Biochemist: The target is a BrnT family toxin from Pseudomonadota: NRMNQKKNDISFESAILVFEDPLRISIQDRHTNGEERLQTIGRVKGVLMLLVAHTFFDEDDCDIIRIISARQVTIAERNKYEHG

The starting nanobody is: QVQLQESGGGLVQPGGSLRLSCSASGSLSSFYVVGWYRQALGKQRELVANIYFDGETNYIDSVKGRFTISRDNAKNMVYLQMNSLKPEDTAVYFCNAIKVRRKGGPYAYMYWGQGTQVTVSS

Predicted structure:
């Protein structure tokens, strides 16, 4: 595991916390057969800002999210979250 | 599947208290994070408080010191104790939980309750 560490390695657990940010913003990449693919920018525990690529599938009482990737935001993405 | 059901809402005077409860039909200990959201008439749903699997809690500024979230995994219950209630706390309150699944994923499953009305008026 240590030999596979990379810059901006973001855990799955950190990535899912983006969805607790009520100010998060999501941009749909595409929509196929009821499954949306999105990029969501949000703040984790008030400190870390992430861009999370994920799917979204809605069932009546459950939202199903599969995390594809996560990374820290760029300056442009941070500005979009803060101003946009 | 998991079902969340809220209870404890009602009408209360300013300065009063209410305790909201959320029961889960599955094992609450399997949830990564459980929380309360609220939605006032004509407004967006907003997070109020959440509690993580390790016991860490988070609150929005407007409720800090007045609201307390807690969980009882043995009873499959999450509570929101609301003290010093104000008219601006009037909203439908929703229980929310996130379960994670690594097999075949990673997946996050978000569950919502149906909501319970809290009304604070003189």

Structural biologist: All structures and binding outcomes here are computer predictions, not measurements.

Biochemist: Numbering each chain sequentially, what does Tyr32Arg do in the binder's CDR1?

Structural biologist: Predicted affinity is about unchanged. Tyr32 lies against the target's helical residues Glu13, Ile16 and Leu17. Arginine keeps only Glu13 but forms a salt bridge with it, perhaps offsetting the lost hydrophobic packing. The starting sequence remains the best design so far.

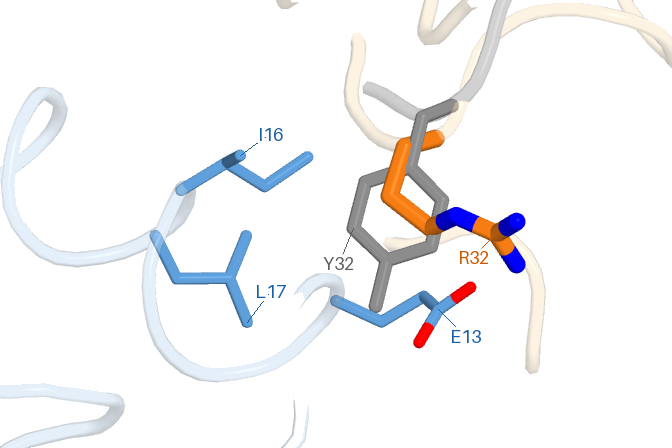
Tyr32Arg beside Glu13, Ile16 and Leu17, with the old side chain gray, the new one orange and target residues blue. Each close-up shows one of several predicted models, with close polar atoms joined by dashes; the text goes by what most predictions agree on, which may be fewer bonds.

Biochemist: And Tyr32Trp+Tyr109Met?

Structural biologist: This is a poorer predicted binder. The swaps alter both the helix contact and CDR3's packing against the target's Cys62 and Ile64. No reliable binding geometry emerges, so the cause is unclear.

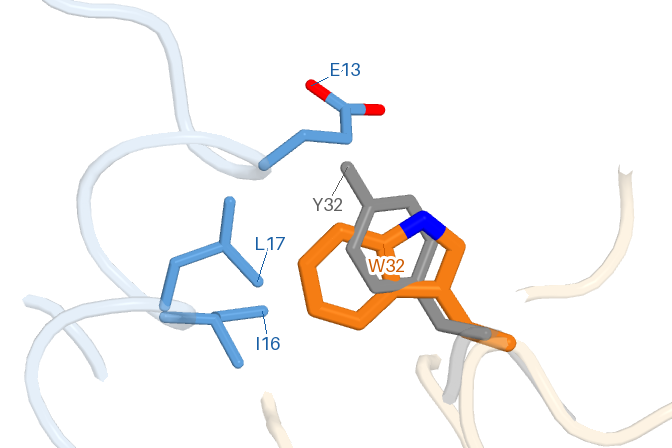
Tyr32Trp near the target's Glu13, Ile16 and Leu17.

Biochemist: What about Ala108Tyr+Met110Val, in CDR3?

Structural biologist: It gives a predicted loss. Ala108 and Met110 pair their backbones with the target's strand at Ile65 and Asp63, while their side chains touch Ile16 and Ile65. Tyrosine may be too bulky or valine too short, but the variant's placement is uncertain.

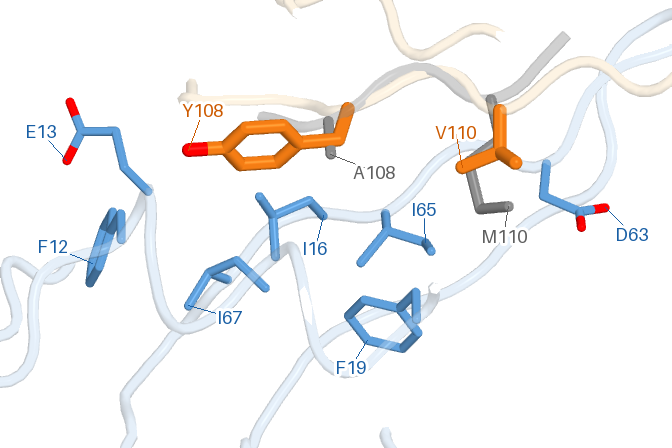
Ala108Tyr+Met110Val near the target's Ile16, Asp63 and Ile65.

Biochemist: Ile98Tyr+Met110Asn?

Structural biologist: Binding is less likely, by the model. Ile98, in CDR3, rests on the target's Ile16 and Glu20. Adding bulk there or polarity at position 110 could disturb packing, though the model cannot place this variant with confidence.

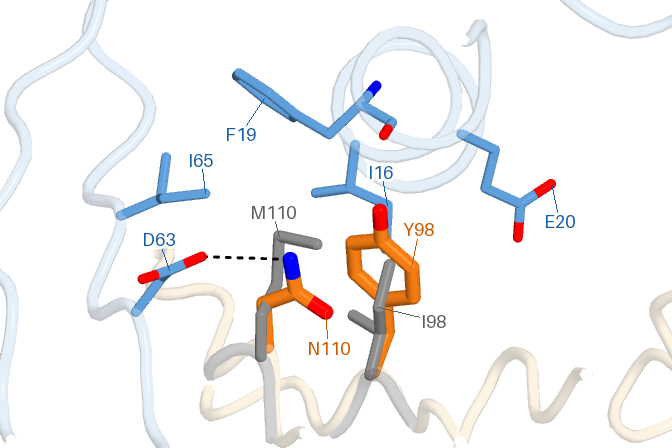
Ile98Tyr+Met110Asn near the target's Ile16, Glu20, Asp63 and Ile65.

Biochemist: How does Ala108Val fare alone?

Structural biologist: Predicted affinity increases. Valine keeps the backbone hydrogen bond to the target's Ile65 and packs against Ile67, where alanine touched Ile16. Its small, branched side chain suits a strand and probably fills this hydrophobic spot better. The binder's Tyr52 also gains a hydrogen bond to the target's Glu20. Val108 is carried forward.

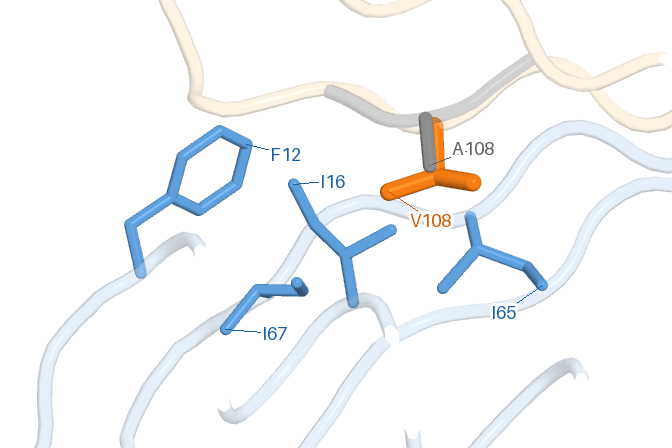
Ala108Val among the target's Phe12, Ile16, Ile65 and Ile67.

Biochemist: What happens with Ile98Val+Pro106Ile, both in CDR3?

Structural biologist: There is a predicted gain, and both swaps are kept. Ile106 retains proline's contact with the target's Phe12 and backbone bond to Ile67, and adds packing on Ile67. Val98 loses touch with Glu20, while the binder's framework Trp112 gains hydrogen bonds to Asp61 and Asp63. Closer pairing along the strand may explain it, but neither swap can be credited alone.

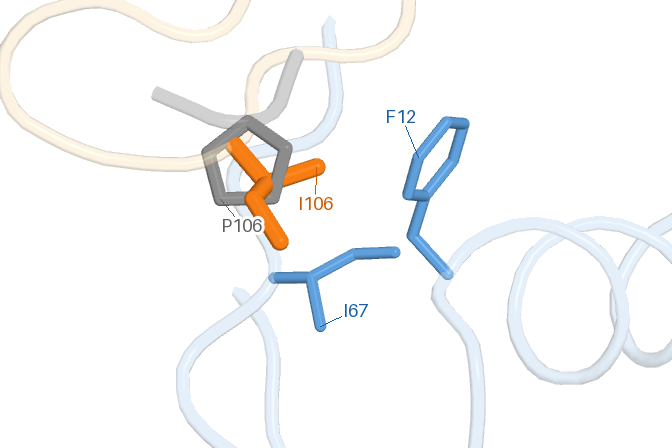
Pro106Ile beside the target's Phe12 and Ile67.

Biochemist: And Val33Ile+Tyr107Trp?

Structural biologist: It is a better predicted binder and becomes the best design so far. Tyr107 lay against the target's Arg66, and the broader tryptophan ring covers Ile64 too. In CDR1, Ile33 grazes Ile16, Leu17 and Glu20, where valine had no stable contact. Either swap could help by burying more surface.

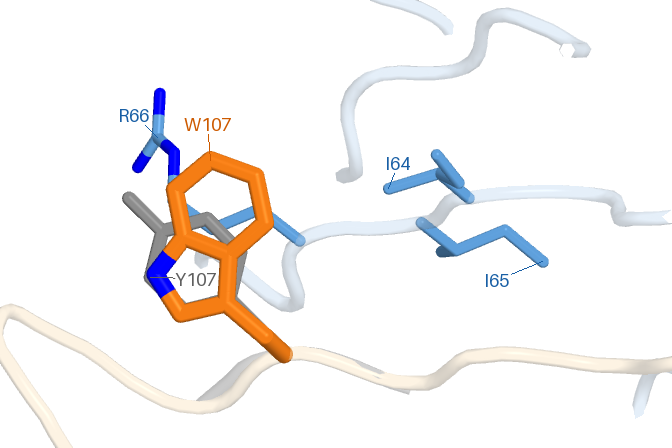
Tyr107Trp beside the target's Ile64, Ile65 and Arg66.

Biochemist: What about Ile33Leu+Val100Thr?

Structural biologist: Predicted affinity decreases sharply. Leu33 only brushes the target's Glu20, and the binder's Tyr52 loses its bond to that residue. In CDR3, Thr100 touches Phe12 as valine did, but brings a hydroxyl to a hydrophobic patch, which may be costly.

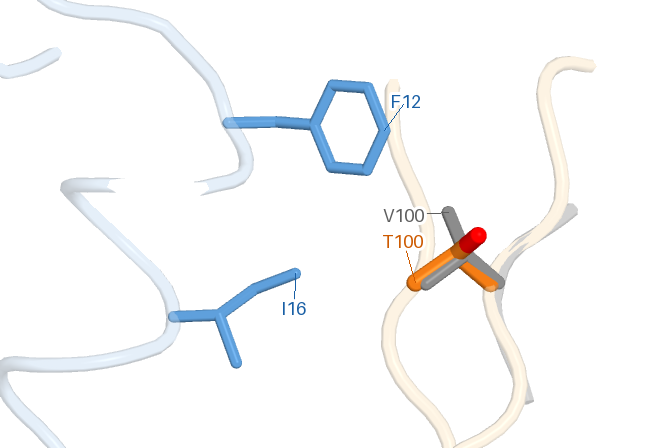
Val100Thr near the target's Phe12 and Ile16.

Biochemist: Met110Ser by itself?

Structural biologist: That is a large predicted loss. The backbone bond to the target's Asp63 survives, but the binder's Val100 and Arg102 leave Phe12, and Tyr52 loses its Glu20 bond. Methionine makes no steady side-chain contact in the best design so far, yet its long, nonpolar chain may help seat CDR3.

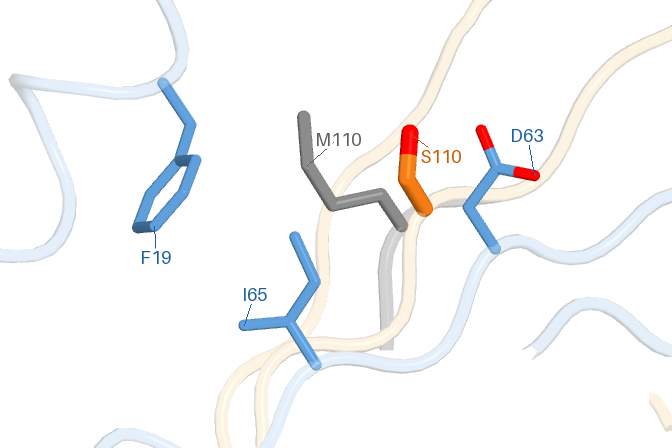
Met110Ser near the target's Phe19, Asp63 and Ile65.

Biochemist: What does Arg101Asp do in CDR3?

Structural biologist: It is less likely to bind, by the model. Neither residue holds a contact with the target, so any effect seems indirect. The Tyr52 bond to Glu20 disappears, and the added negative charge may suit this acidic target face poorly.

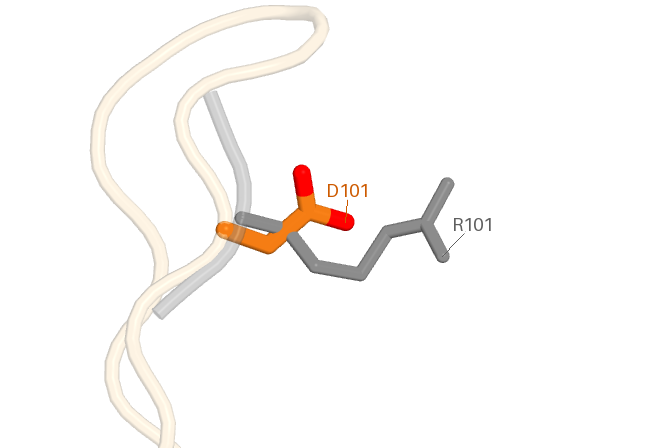
Arg101Asp, with no target residue close enough to be drawn.

Biochemist: And Tyr32Asn+Glu56Lys?

Structural biologist: The result is a much poorer predicted binder. Asn32 gives up tyrosine's packing on the target's Glu13 and Ile16. In CDR2, Glu56 just reaches the target's Lys45, whereas lysine makes no lasting contact and could be repelled. Either may contribute.

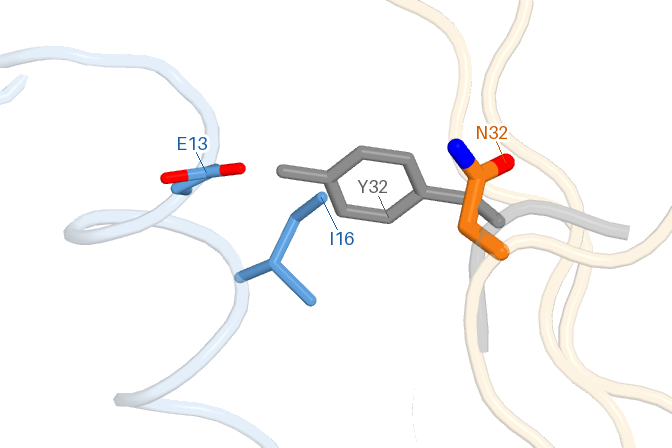
Tyr32Asn near the target's Glu13 and Ile16.

Biochemist: How about Arg102Tyr, in CDR3?

Structural biologist: Predicted affinity decreases. Arginine lies against the target's Phe12, but tyrosine finds no steady partner, and Tyr52 loses its Glu20 bond. The rigid ring may fit this spot less readily.

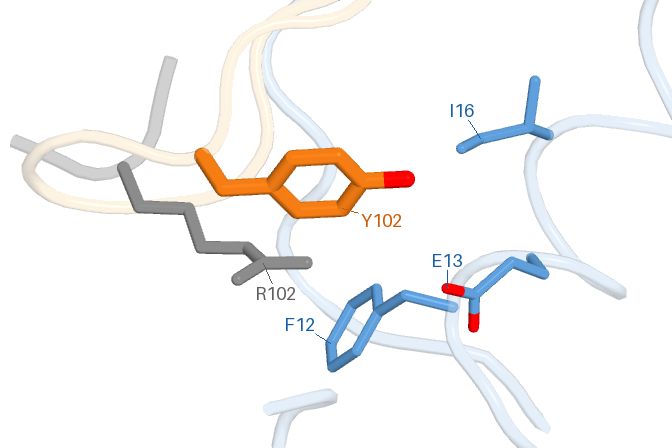
Arg102Tyr near the target's Phe12, Glu13 and Ile16.

Biochemist: Ile106Val+Tyr109Asp?

Structural biologist: This brings a large predicted loss. Val106 keeps the target's Phe12 and the backbone bond to Ile67, but no longer packs against Ile67. Asp109 merely skims Cys62, Asp63 and Ile64, replacing an aromatic ring with a negative charge near another aspartate. Both plausibly loosen the hold on the strand.

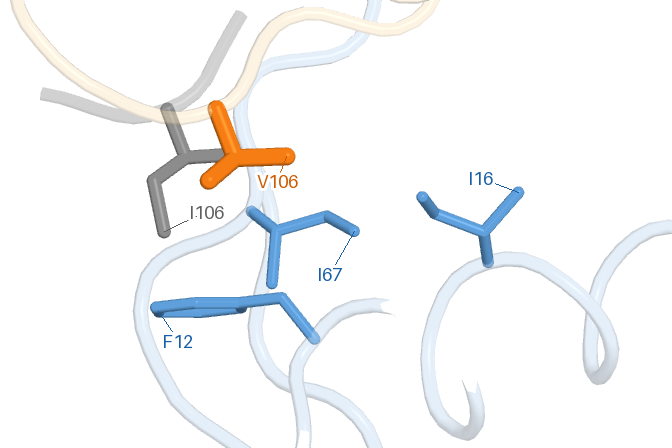
Ile106Val beside the target's Phe12, Ile16 and Ile67.

Biochemist: What about Ile33Asn+Arg102Asp?

Structural biologist: Predicted affinity stays about level, and the swaps are not kept. Asn33 grazes only the target's Glu20, Asp102 leaves Phe12, and the binder's Tyr52 leaves Leu17. The contacts don't explain this tolerance, but it suggests that neither Ile33 nor Arg102 is essential.

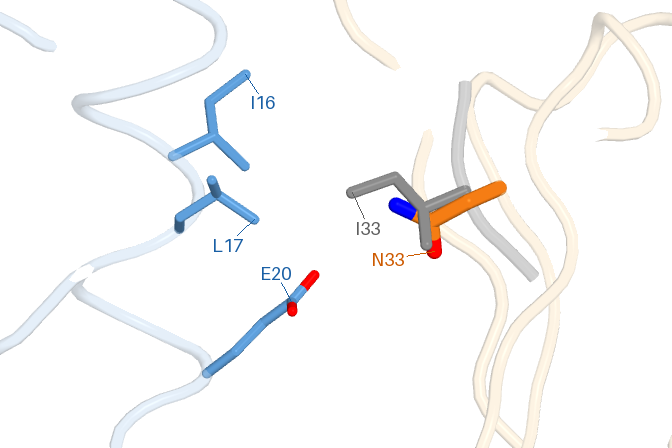
Ile33Asn near the target's Ile16, Leu17 and Glu20.

Biochemist: And Arg102Tyr+Tyr111Ile?

Structural biologist: Binding is less likely, by the model. Tyr102 trades the target's Phe12 for Asn1 and Arg2, while Ile111, in CDR3, keeps tyrosine's contact with Cys62. The Tyr52 bond to Glu20 is lost. Since Arg102Tyr alone is a predicted loss, Ile111 need not be responsible.

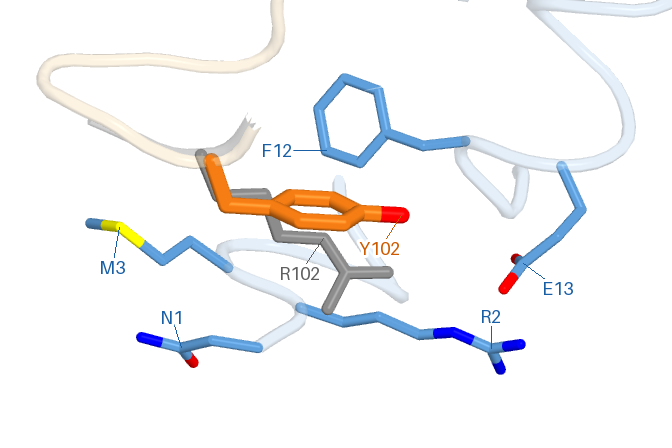
Arg102Tyr near the target's Asn1, Arg2, Phe12 and Glu13.

Biochemist: What happens with Ile33Tyr+Tyr109Asn?

Structural biologist: Predicted affinity decreases steeply. Tyr33 presses on the target's Glu20 but loses isoleucine's light touch on Ile16 and Leu17. Asn109 keeps Cys62 and loses Ile64. Every replacement of Tyr109 accompanies a predicted loss, which suggests its ring matters, though each comes with a second swap.

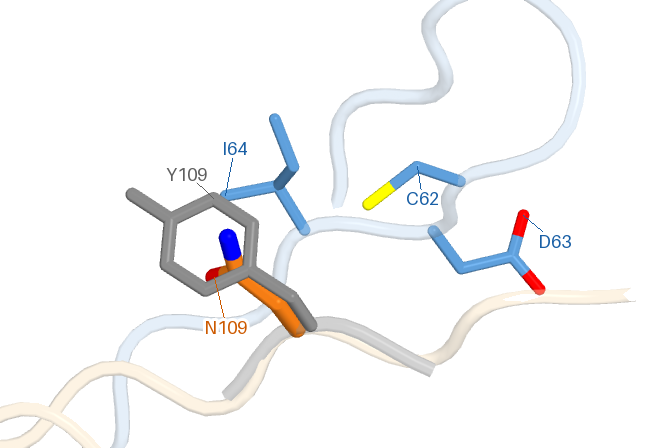
Tyr109Asn beside the target's Cys62, Asp63 and Ile64.

Biochemist: Which design is best overall?

Structural biologist: The one carrying Val33Ile+Ile98Val+Pro106Ile+Tyr107Trp+Ala108Val. It is a far better predicted binder than the start, with a moderately confident interface: QVQLQESGGGLVQPGGSLRLSCSASGSLSSFYIVGWYRQALGKQRELVANIYFDGETNYIDSVKGRFTISRDNAKNMVYLQMNSLKPEDTAVYFCNAVKVRRKGGIWVYMYWGQGTQVTVSS

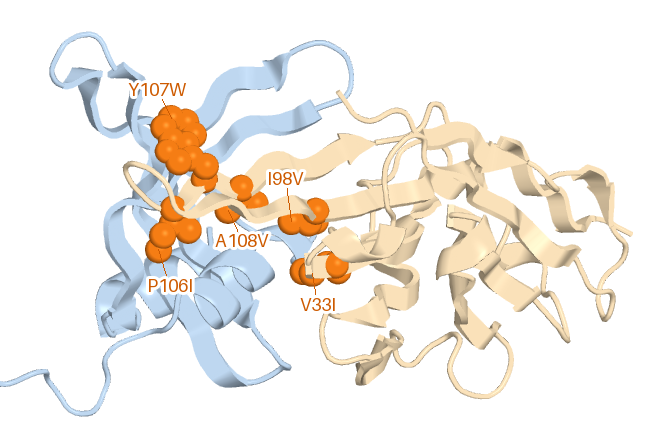
The final complex, with the target pale blue, the binder pale orange and side chains that differ from the start as orange spheres.

Biochemist: So what does this target want from a binder?

Structural biologist: The predictions favor a CDR3 that runs along the target's strand, with backbone hydrogen bonds from binder positions 106, 108, 110 and 112 to Ile67, Ile65, Asp63 and Asp61. Branched hydrophobic side chains, Val100, Ile106 and Val108, cover the target's Phe12, Ile16 and Ile67. Aromatic Trp107 and Tyr109 cover Cys62, Ile64 and Arg66, and position 110 does best with methionine.

On the target's helix, they favor a long or aromatic side chain at binder position 32 against Glu13, with Asn50 and Tyr52 hydrogen bonding to Glu20. They disfavor serine at 110, aspartate at 101 and tyrosine at 102. On weaker evidence from paired swaps, they also argue against bulk at 98 or 108, lysine at 56, and small polar residues at 32, 100 or 109.